Designing a minibinder against a GIY-YIG domain protein

The target is a GIY-YIG domain-containing protein from Candidatus Pacearchaeota, and the sequence used may be a single domain of it. The site spans several strands and a neighbouring helix, with aromatic and aliphatic side chains bordered by lysines and arginines.

Target sequence: MAWGRKKSGSVYFLRSTRANGAKQTYTGSTTRSVSTRLGEHKKSIGTKKSWVGRGTGVRLIGSFPSKNPRKAEATIKMRRRERFGY

Starting binder, 94 residues: MEYIFNGFRLEILEQDDGTVLFMFESLDGSNIFAGIVEKADDVSDEDSKVVSDEDLVYSFNGKTLKLAANMTLKEVIEKFKELAEQILKDEEEQ

A model of the two together, with the target as the first chain:
């Protein structure tokens, strides 16, 4: 039995401070460590190359492991969009 | 299933892949914690076992949250009520 080509990883949540000072929550996923991905997000601040990068600051507010992190991320984003409109 | 308490919402969603997703978030969406467990039983009521035979460890706000093996839905809900109280207490101190 071939073992899965799905890569385990994590879903994580960031609190982003936007350019106008507002705070918004970002949902992401990664197959690397969350700390590695968070470091990339922090380095992106001010670069205007990503949604997080267009902000002024970011902190990690939570994460969880998942055997299918992209599916979990998509489900969470869909539920939040239905609830909050974004 | 959905539970609202202390300004937070806990959703319990059975997934097609045999997992249960729980989403715990403030009503305005500013705080969110979520997790996935392998389903131990079908989730039909508060006595349903939702955490399988191994502990689950999550990170929230720089802290570790543990859901013990074989916890029922009722026990998970109570754990998240405790978490909501902790978040509110921390926000008051800031």
């Amino acid at each position: 039995m071939a073992w899965g080509r799905k890569k385990s990883g994590s879903v994580y949540f960031l609190r982003s401070t936007r350019a106008n000072g507002a705070k918004q929550t970002y949902t992401g996923s990664t197959t690397r460590s969350v700390s590695t991905r968070l470091g990339e997000h922090k380095k992106s601040i001010g670069t205007k190359k990503s949604w997080v990068g267009r902000g002024t600051g970011v902190r990690l507010i939570g994460s969880f492991p998942s055997k299918n992190p992209r599916k979990a991320e998509a489900t969470i984003k869909m539920r939040r969009r239905e609830r909050f409109g974004y | 299933m959905e539970y609202i308490f202390n300004g937070f919402r806990l959703e319990i969603l059975e997934q097609d892949d045999g997992t249960v997703l729980f989403m715990f978030e403030s009503l305005d969406g500013s705080n969110i914690f979520a997790g996935i467990v392998e389903k131990a039983d079908d989730v039909s009521d508060e006595d349903s076992k939702v955490v399988s035979d191994e502990d689950l460890v999550y990170s929230f706000n720089g802290k570790t949250l543990k859901l013990a093996a074989n916890m029922t839905l009722k026990e998970v809900i109570e754990k998240f009520k405790e978490l909501a109280e902790q978040i509110l207490k921390d926000e008051e101190e800031q």

Every structure and every effect on binding described here is a computational judgement, with nothing measured. Each round makes replacements in the binder and compares the result with the parent sequence, the best design up to that point.

Q: Is complex formation favoured or disfavoured by Ser30→His?

A: Neither, by prediction. The binder's loop residue Ser30 has a backbone hydrogen bond to target Thr25. Histidine keeps it and adds one to target Arg15, to no evident benefit. The parent sequence stays.

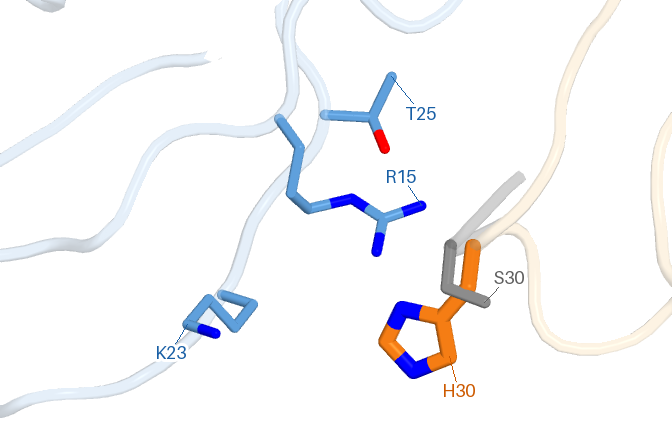
Ser30→His near target Arg15, Lys23 and Thr25, with the old side chain gray, the new one orange and target residues blue. The close-ups each come from a single predicted structure, whose polar contacts are dashed; the description keeps to bonds found in a majority of the models.

Q: How would binding shift if the binder took on Glu2→His + Leu21→Ser?

A: It is predicted to weaken greatly, and the pair is dropped. In the parent, Glu2 on the first strand forms a salt bridge with target Arg83, and Leu21 on the third rests against Thr75 and Ile76 of the target helix. The variant cannot be placed reliably. Losing the charge, the nonpolar contact or both could be responsible.

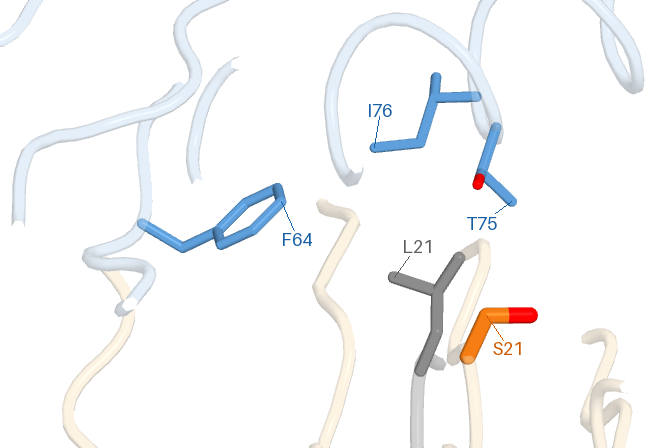
Leu21→Ser beside target Phe64, Thr75 and Ile76.

Q: Is Glu25→Tyr expected to be affinity-enhancing or affinity-reducing?

A: It is expected to be neither, and is not kept. Glu25, on the binder's third strand, pairs with target Arg80 and Arg83 and touches Phe84. Tyrosine gives up the salt bridges but hydrogen-bonds to Arg83 and lies against both it and Phe84, which may compensate.

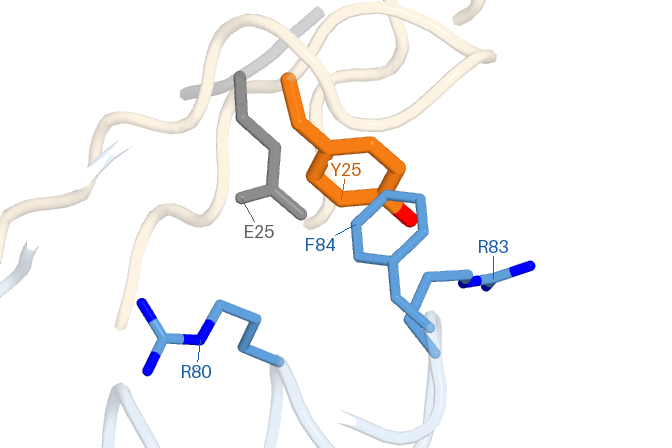
Glu25→Tyr with target Arg80, Arg83 and Phe84.

Q: Does Phe8→Trp + Glu11→Arg favour or disfavour the complex?

A: The prediction disfavours it, so the parent stands. Both positions lie on the binder's second strand. Phe8 has no consistent target contact, while Glu11 forms salt bridges with target Arg79 and Arg83. Arginine there would probably be repelled, but no dependable arrangement emerges, and the bulkier tryptophan may share the blame.

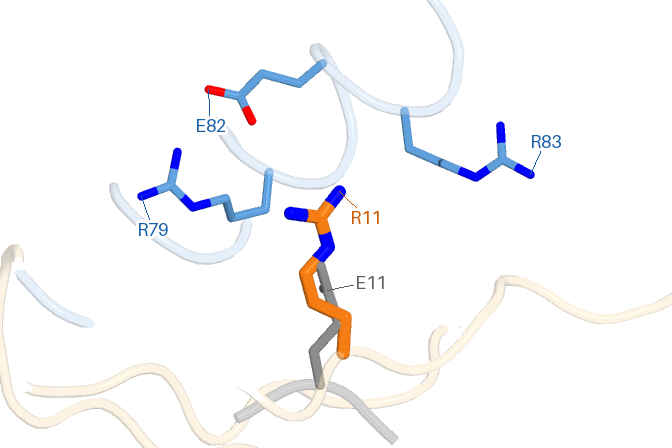
Glu11→Arg near target Arg79, Glu82 and Arg83.

Q: How would binding respond to Glu25→Asp + Ser30→Ile?

A: It would probably not shift in the model, and neither replacement is kept. The shorter Asp25 still reaches target Arg80, Arg83 and Phe84. Ile30 retains the backbone bond to target Thr25 and leans on Arg15 and Lys23, while binder Asn31 gains a hydrogen bond to Arg15. The extra loop contacts bring no net gain.

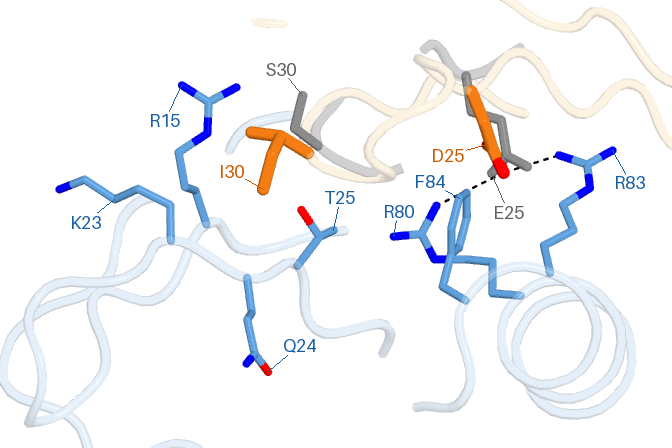
Ser30→Ile and Glu25→Asp with target Arg15, Lys23, Thr25, Arg80, Arg83 and Phe84.

Q: Is Leu21→His expected to enhance or reduce affinity?

A: It is expected to reduce it sharply, and is discarded. With no trustworthy complex, the new contacts are unknown. Leucine's nonpolar branches suit target Thr75 and Ile76, and a flat, polar ring likely fits them poorly. This lone replacement shows that position 21 is sensitive in itself.

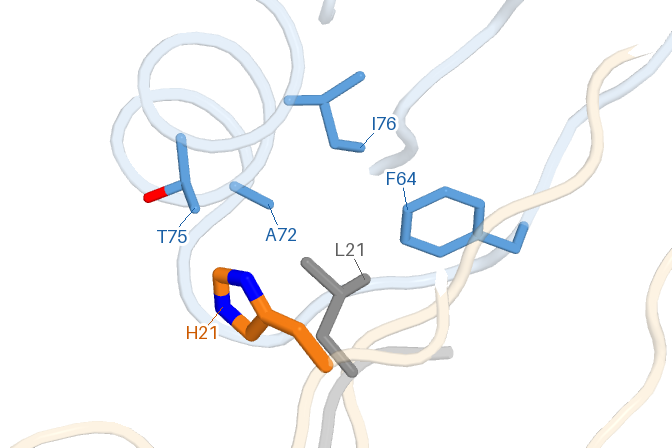
Leu21→His among target Phe64, Ala72, Thr75 and Ile76.

Q: Is complex formation favoured or disfavoured by Met23→Ile + Gly35→Arg?

A: Formation is predicted to be unaffected, leaving the parent in place. Met23, on the binder's third strand, spans target Ile76, Arg79 and Arg80, whereas the shorter isoleucine reaches only Arg79. On the fourth strand, Gly35 just grazes target Phe64, and arginine lies along Phe64 and Pro65. The loss and gain may cancel.

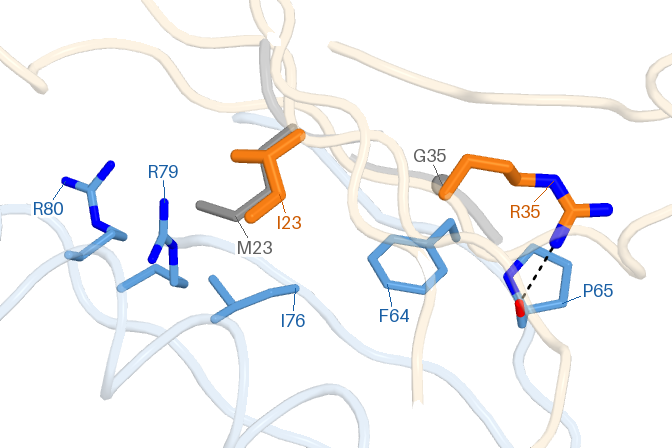
Met23→Ile and Gly35→Arg with target Phe64, Pro65, Ile76, Arg79 and Arg80.

Q: How would binding shift with Leu21→Lys?

A: The prediction is that it would weaken, so leucine stays. The variant's position on the target is uncertain. Lysine would bring a charge to target Thr75 and Ile76, on an already positive face. Serine, histidine and lysine are all more polar than leucine, suggesting that this spot needs a hydrophobic side chain.

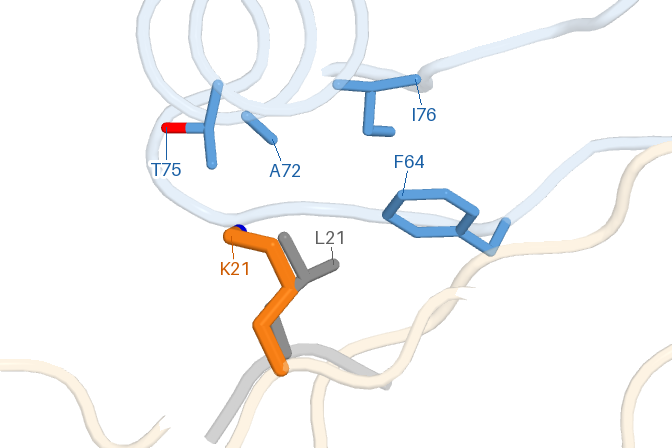
Leu21→Lys near target Phe64, Ala72, Thr75 and Ile76.

Q: Is Glu2→Asp + Ile32→Met expected to be enhancing or reducing?

A: It is expected to be neither, and is not carried forward. Asp2 loses the salt bridge to target Arg83. Met32, on the fourth strand, keeps isoleucine's contacts with target Phe13 and Arg80 and adds Thr25. Either the bridge matters little or the added contact makes up for it.

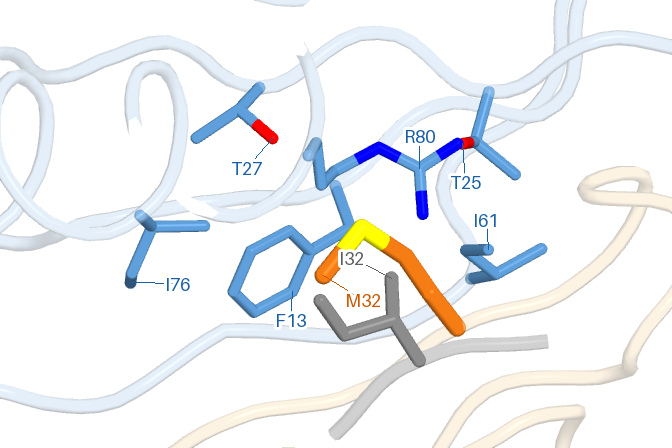
Ile32→Met with target Phe13, Thr25, Thr27, Ile61, Ile76 and Arg80.

Q: Is the complex favoured or disfavoured by Glu2→Ile + Ile36→Glu?

A: It is predicted to be favoured, and this becomes the parent sequence. Ile36, on the fourth strand, sits against target Phe64 and Ala72. Glutamate keeps the Phe64 contact, forms a salt bridge with target Lys7, and hydrogen-bonds to Ser66 and the backbone of Lys67. Binder Asp17 and Thr19 also engage Lys67, and Leu21 reaches Phe64. Ile2 gives up the Arg83 salt bridge and only brushes the target. The new polar network is the likelier cause, though the replacements are not tested separately.

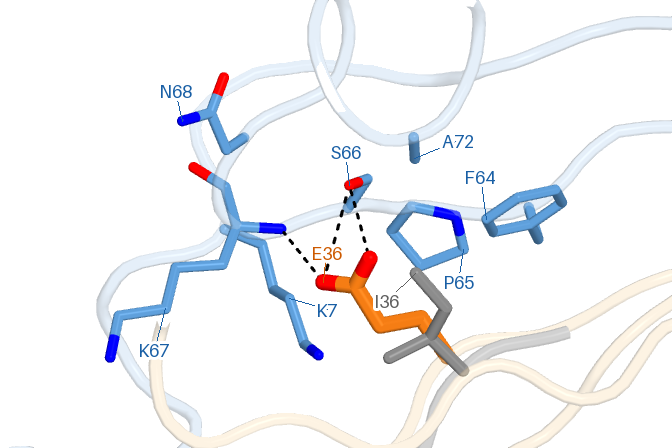
Ile36→Glu with target Lys7, Phe64, Pro65, Ser66, Lys67 and Asn68.

Q: How would binding shift if the binder took on Asn31→Pro?

A: No real shift is predicted, so the parent is unchanged. The loop residue Asn31 has no lasting target contact, while proline nestles against target Phe13, Thr25 and Ile61. Binder Phe60 gains contact with Phe13 and Ser63. However, binder Ile32 leaves Phe13, Glu25 leaves Phe84 and Ser30 loses its backbone bond to Thr25, perhaps offsetting the gains.

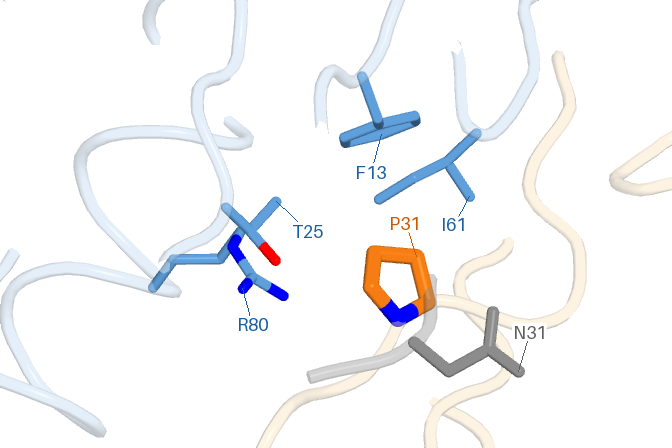
Asn31→Pro near target Phe13, Thr25, Ile61 and Arg80.

Q: Is Glu11→Asp + Gly35→Thr expected to enhance or reduce affinity?

A: It is expected to enhance it, and both replacements are carried forward. Asp11 keeps the salt bridge to target Arg83 but loses that to Arg79, and Thr35, like glycine, hardly meets target Phe64. Binder Met23 and Glu25 gain contact with target Arg80. These contacts do not clearly explain the gain. Threonine suits a strand better than glycine and may steady it, but neither replacement can be credited alone.

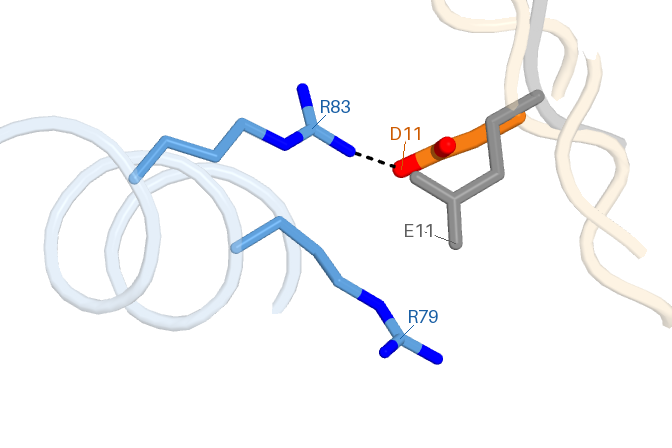
Glu11→Asp beside target Arg79 and Arg83.

Q: Is complex formation favoured or disfavoured by Glu36→Trp?

A: It is strongly disfavoured in the prediction, and glutamate stays. Tryptophan still touches target Phe64 but loses the hydrogen bonds to Ser66 and the Lys67 backbone. Binder Asp17 also lets go of Lys67, and Leu21 of Phe64. With both isoleucine and tryptophan found in lower-ranked designs, this spot appears to want a hydrogen-bond acceptor more than hydrophobic bulk.

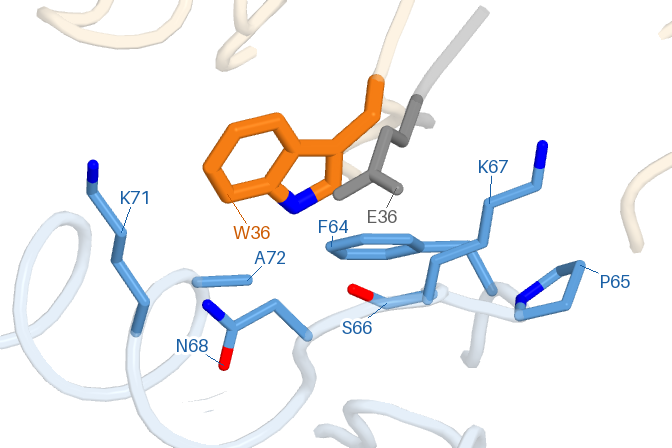
Glu36→Trp with target Phe64, Pro65, Ser66, Lys67 and Asn68.

Q: How would binding shift with Asn31→Pro, now that the parent carries Asp11 and Thr35?

A: It is predicted to strengthen, giving a new parent sequence. Proline again meets target Phe13, Thr25 and Ile61, where asparagine has no regular contact, and its ring may also stiffen the loop. This time binder Asp11 gains a salt bridge to target Arg79 and Leu13 reaches Thr75, although Met23 and Glu25 lose some packing against the helix arginines. Since proline's own contacts match the earlier attempt, its value seems to depend on the surrounding sequence.

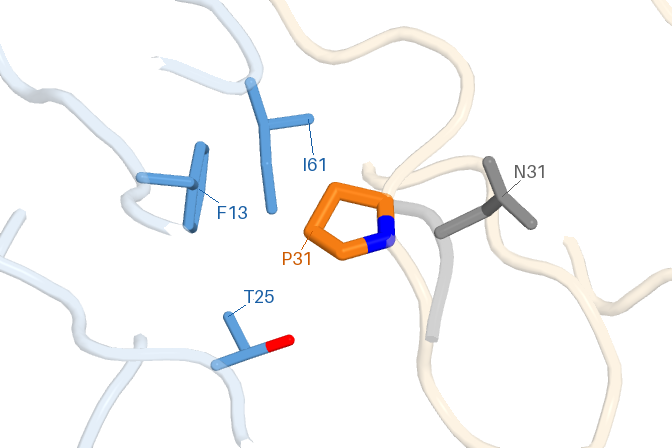
Asn31→Pro against target Phe13, Thr25 and Ile61.

Q: Is Glu25→Asp by itself expected to be enhancing or reducing?

A: It is expected to be strongly reducing, and is not kept. Aspartate preserves the salt bridge to target Arg80, but the binder moves on the target, with Asp11 losing its bridge to Arg83 and Leu13 leaving Thr75. The shorter side chain may pull the binder out of position. It was tolerated alongside Ile30 in the starting design, so any need for length seems specific to this context.

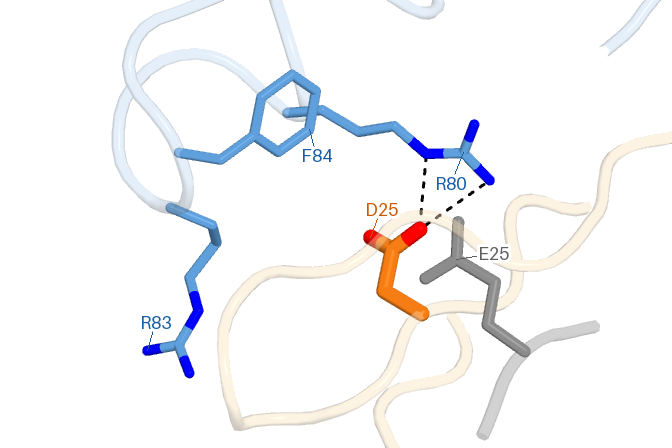
Glu25→Asp with target Arg80, Arg83 and Phe84.

Q: Is the complex favoured or disfavoured by Met23→Gln + Phe60→Ala?

A: The prediction disfavours it heavily, and the parent stands. Met23 touches target Phe13 and Ile76, while glutamine keeps only Ile76. Phe60, on the binder's fifth strand, covers target Phe13, Ile61, Gly62 and Ser63, while alanine merely skims Ile61 and Gly62. Both replacements withdraw nonpolar surface from Phe13, a plausible cause, though their shares cannot be separated.

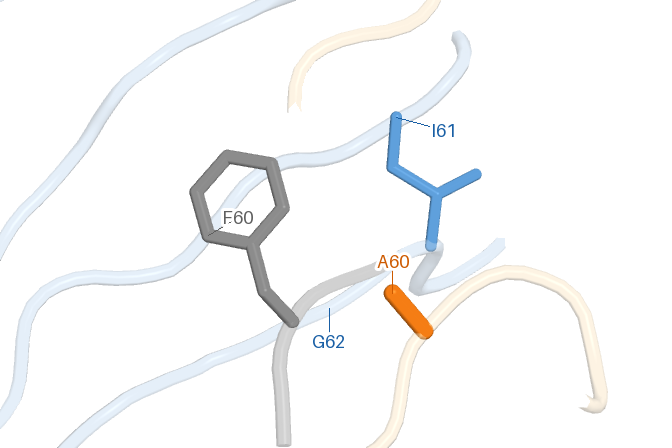
Phe60→Ala near target Ile61 and Gly62, with the old binder laid onto the new pose.

The best design overall carries Glu2→Ile + Glu11→Asp + Asn31→Pro + Gly35→Thr + Ile36→Glu. It is predicted to bind far better than the start, with a confidently modelled interface.

Final binder: MIYIFNGFRLDILEQDDGTVLFMFESLDGSPIFATEVEKADDVSDEDSKVVSDEDLVYSFNGKTLKLAANMTLKEVIEKFKELAEQILKDEEEQ

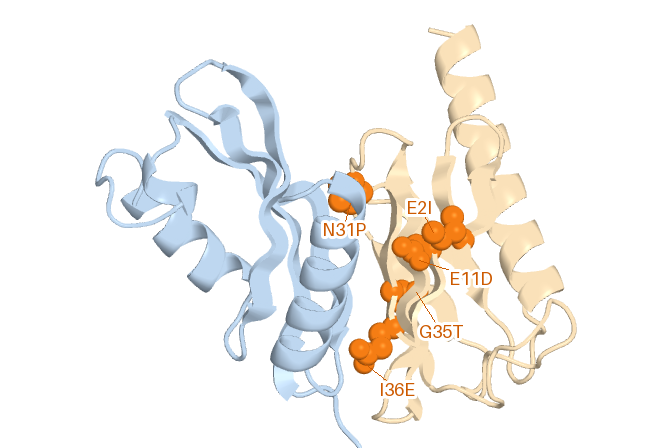
The whole final complex, with the target pale blue, the binder pale orange and side chains that differ from the start as orange spheres.

For this target, the predictions favour a hydrophobic centre with an acidic rim. In the centre, binder Leu21 meets target Phe64, Thr75 and Ile76, while binder Met23, Pro31, Ala34 and Phe60 gather around target Phe13. Proline at 31 helps only once Asp11 and Thr35 are present.

At the rim, the predictions favour glutamate at binder position 36 for target Ser66, the Lys67 backbone and Lys7, an acid at 11 for target Arg79 and Arg83, and, in the final design, the full length of Glu25 for target Arg80. Binder Asp16 and Glu38 also pair with target Lys71 and Lys67, though neither is varied. The acid at position 2 appears dispensable, and extra contacts at 30 bring no evident gain.

The predictions argue against polar or charged side chains at 21 and a bulky aromatic at 36. On evidence from paired replacements only, they also discourage a positive charge at 11 and the removal of nonpolar surface at 23 and 60.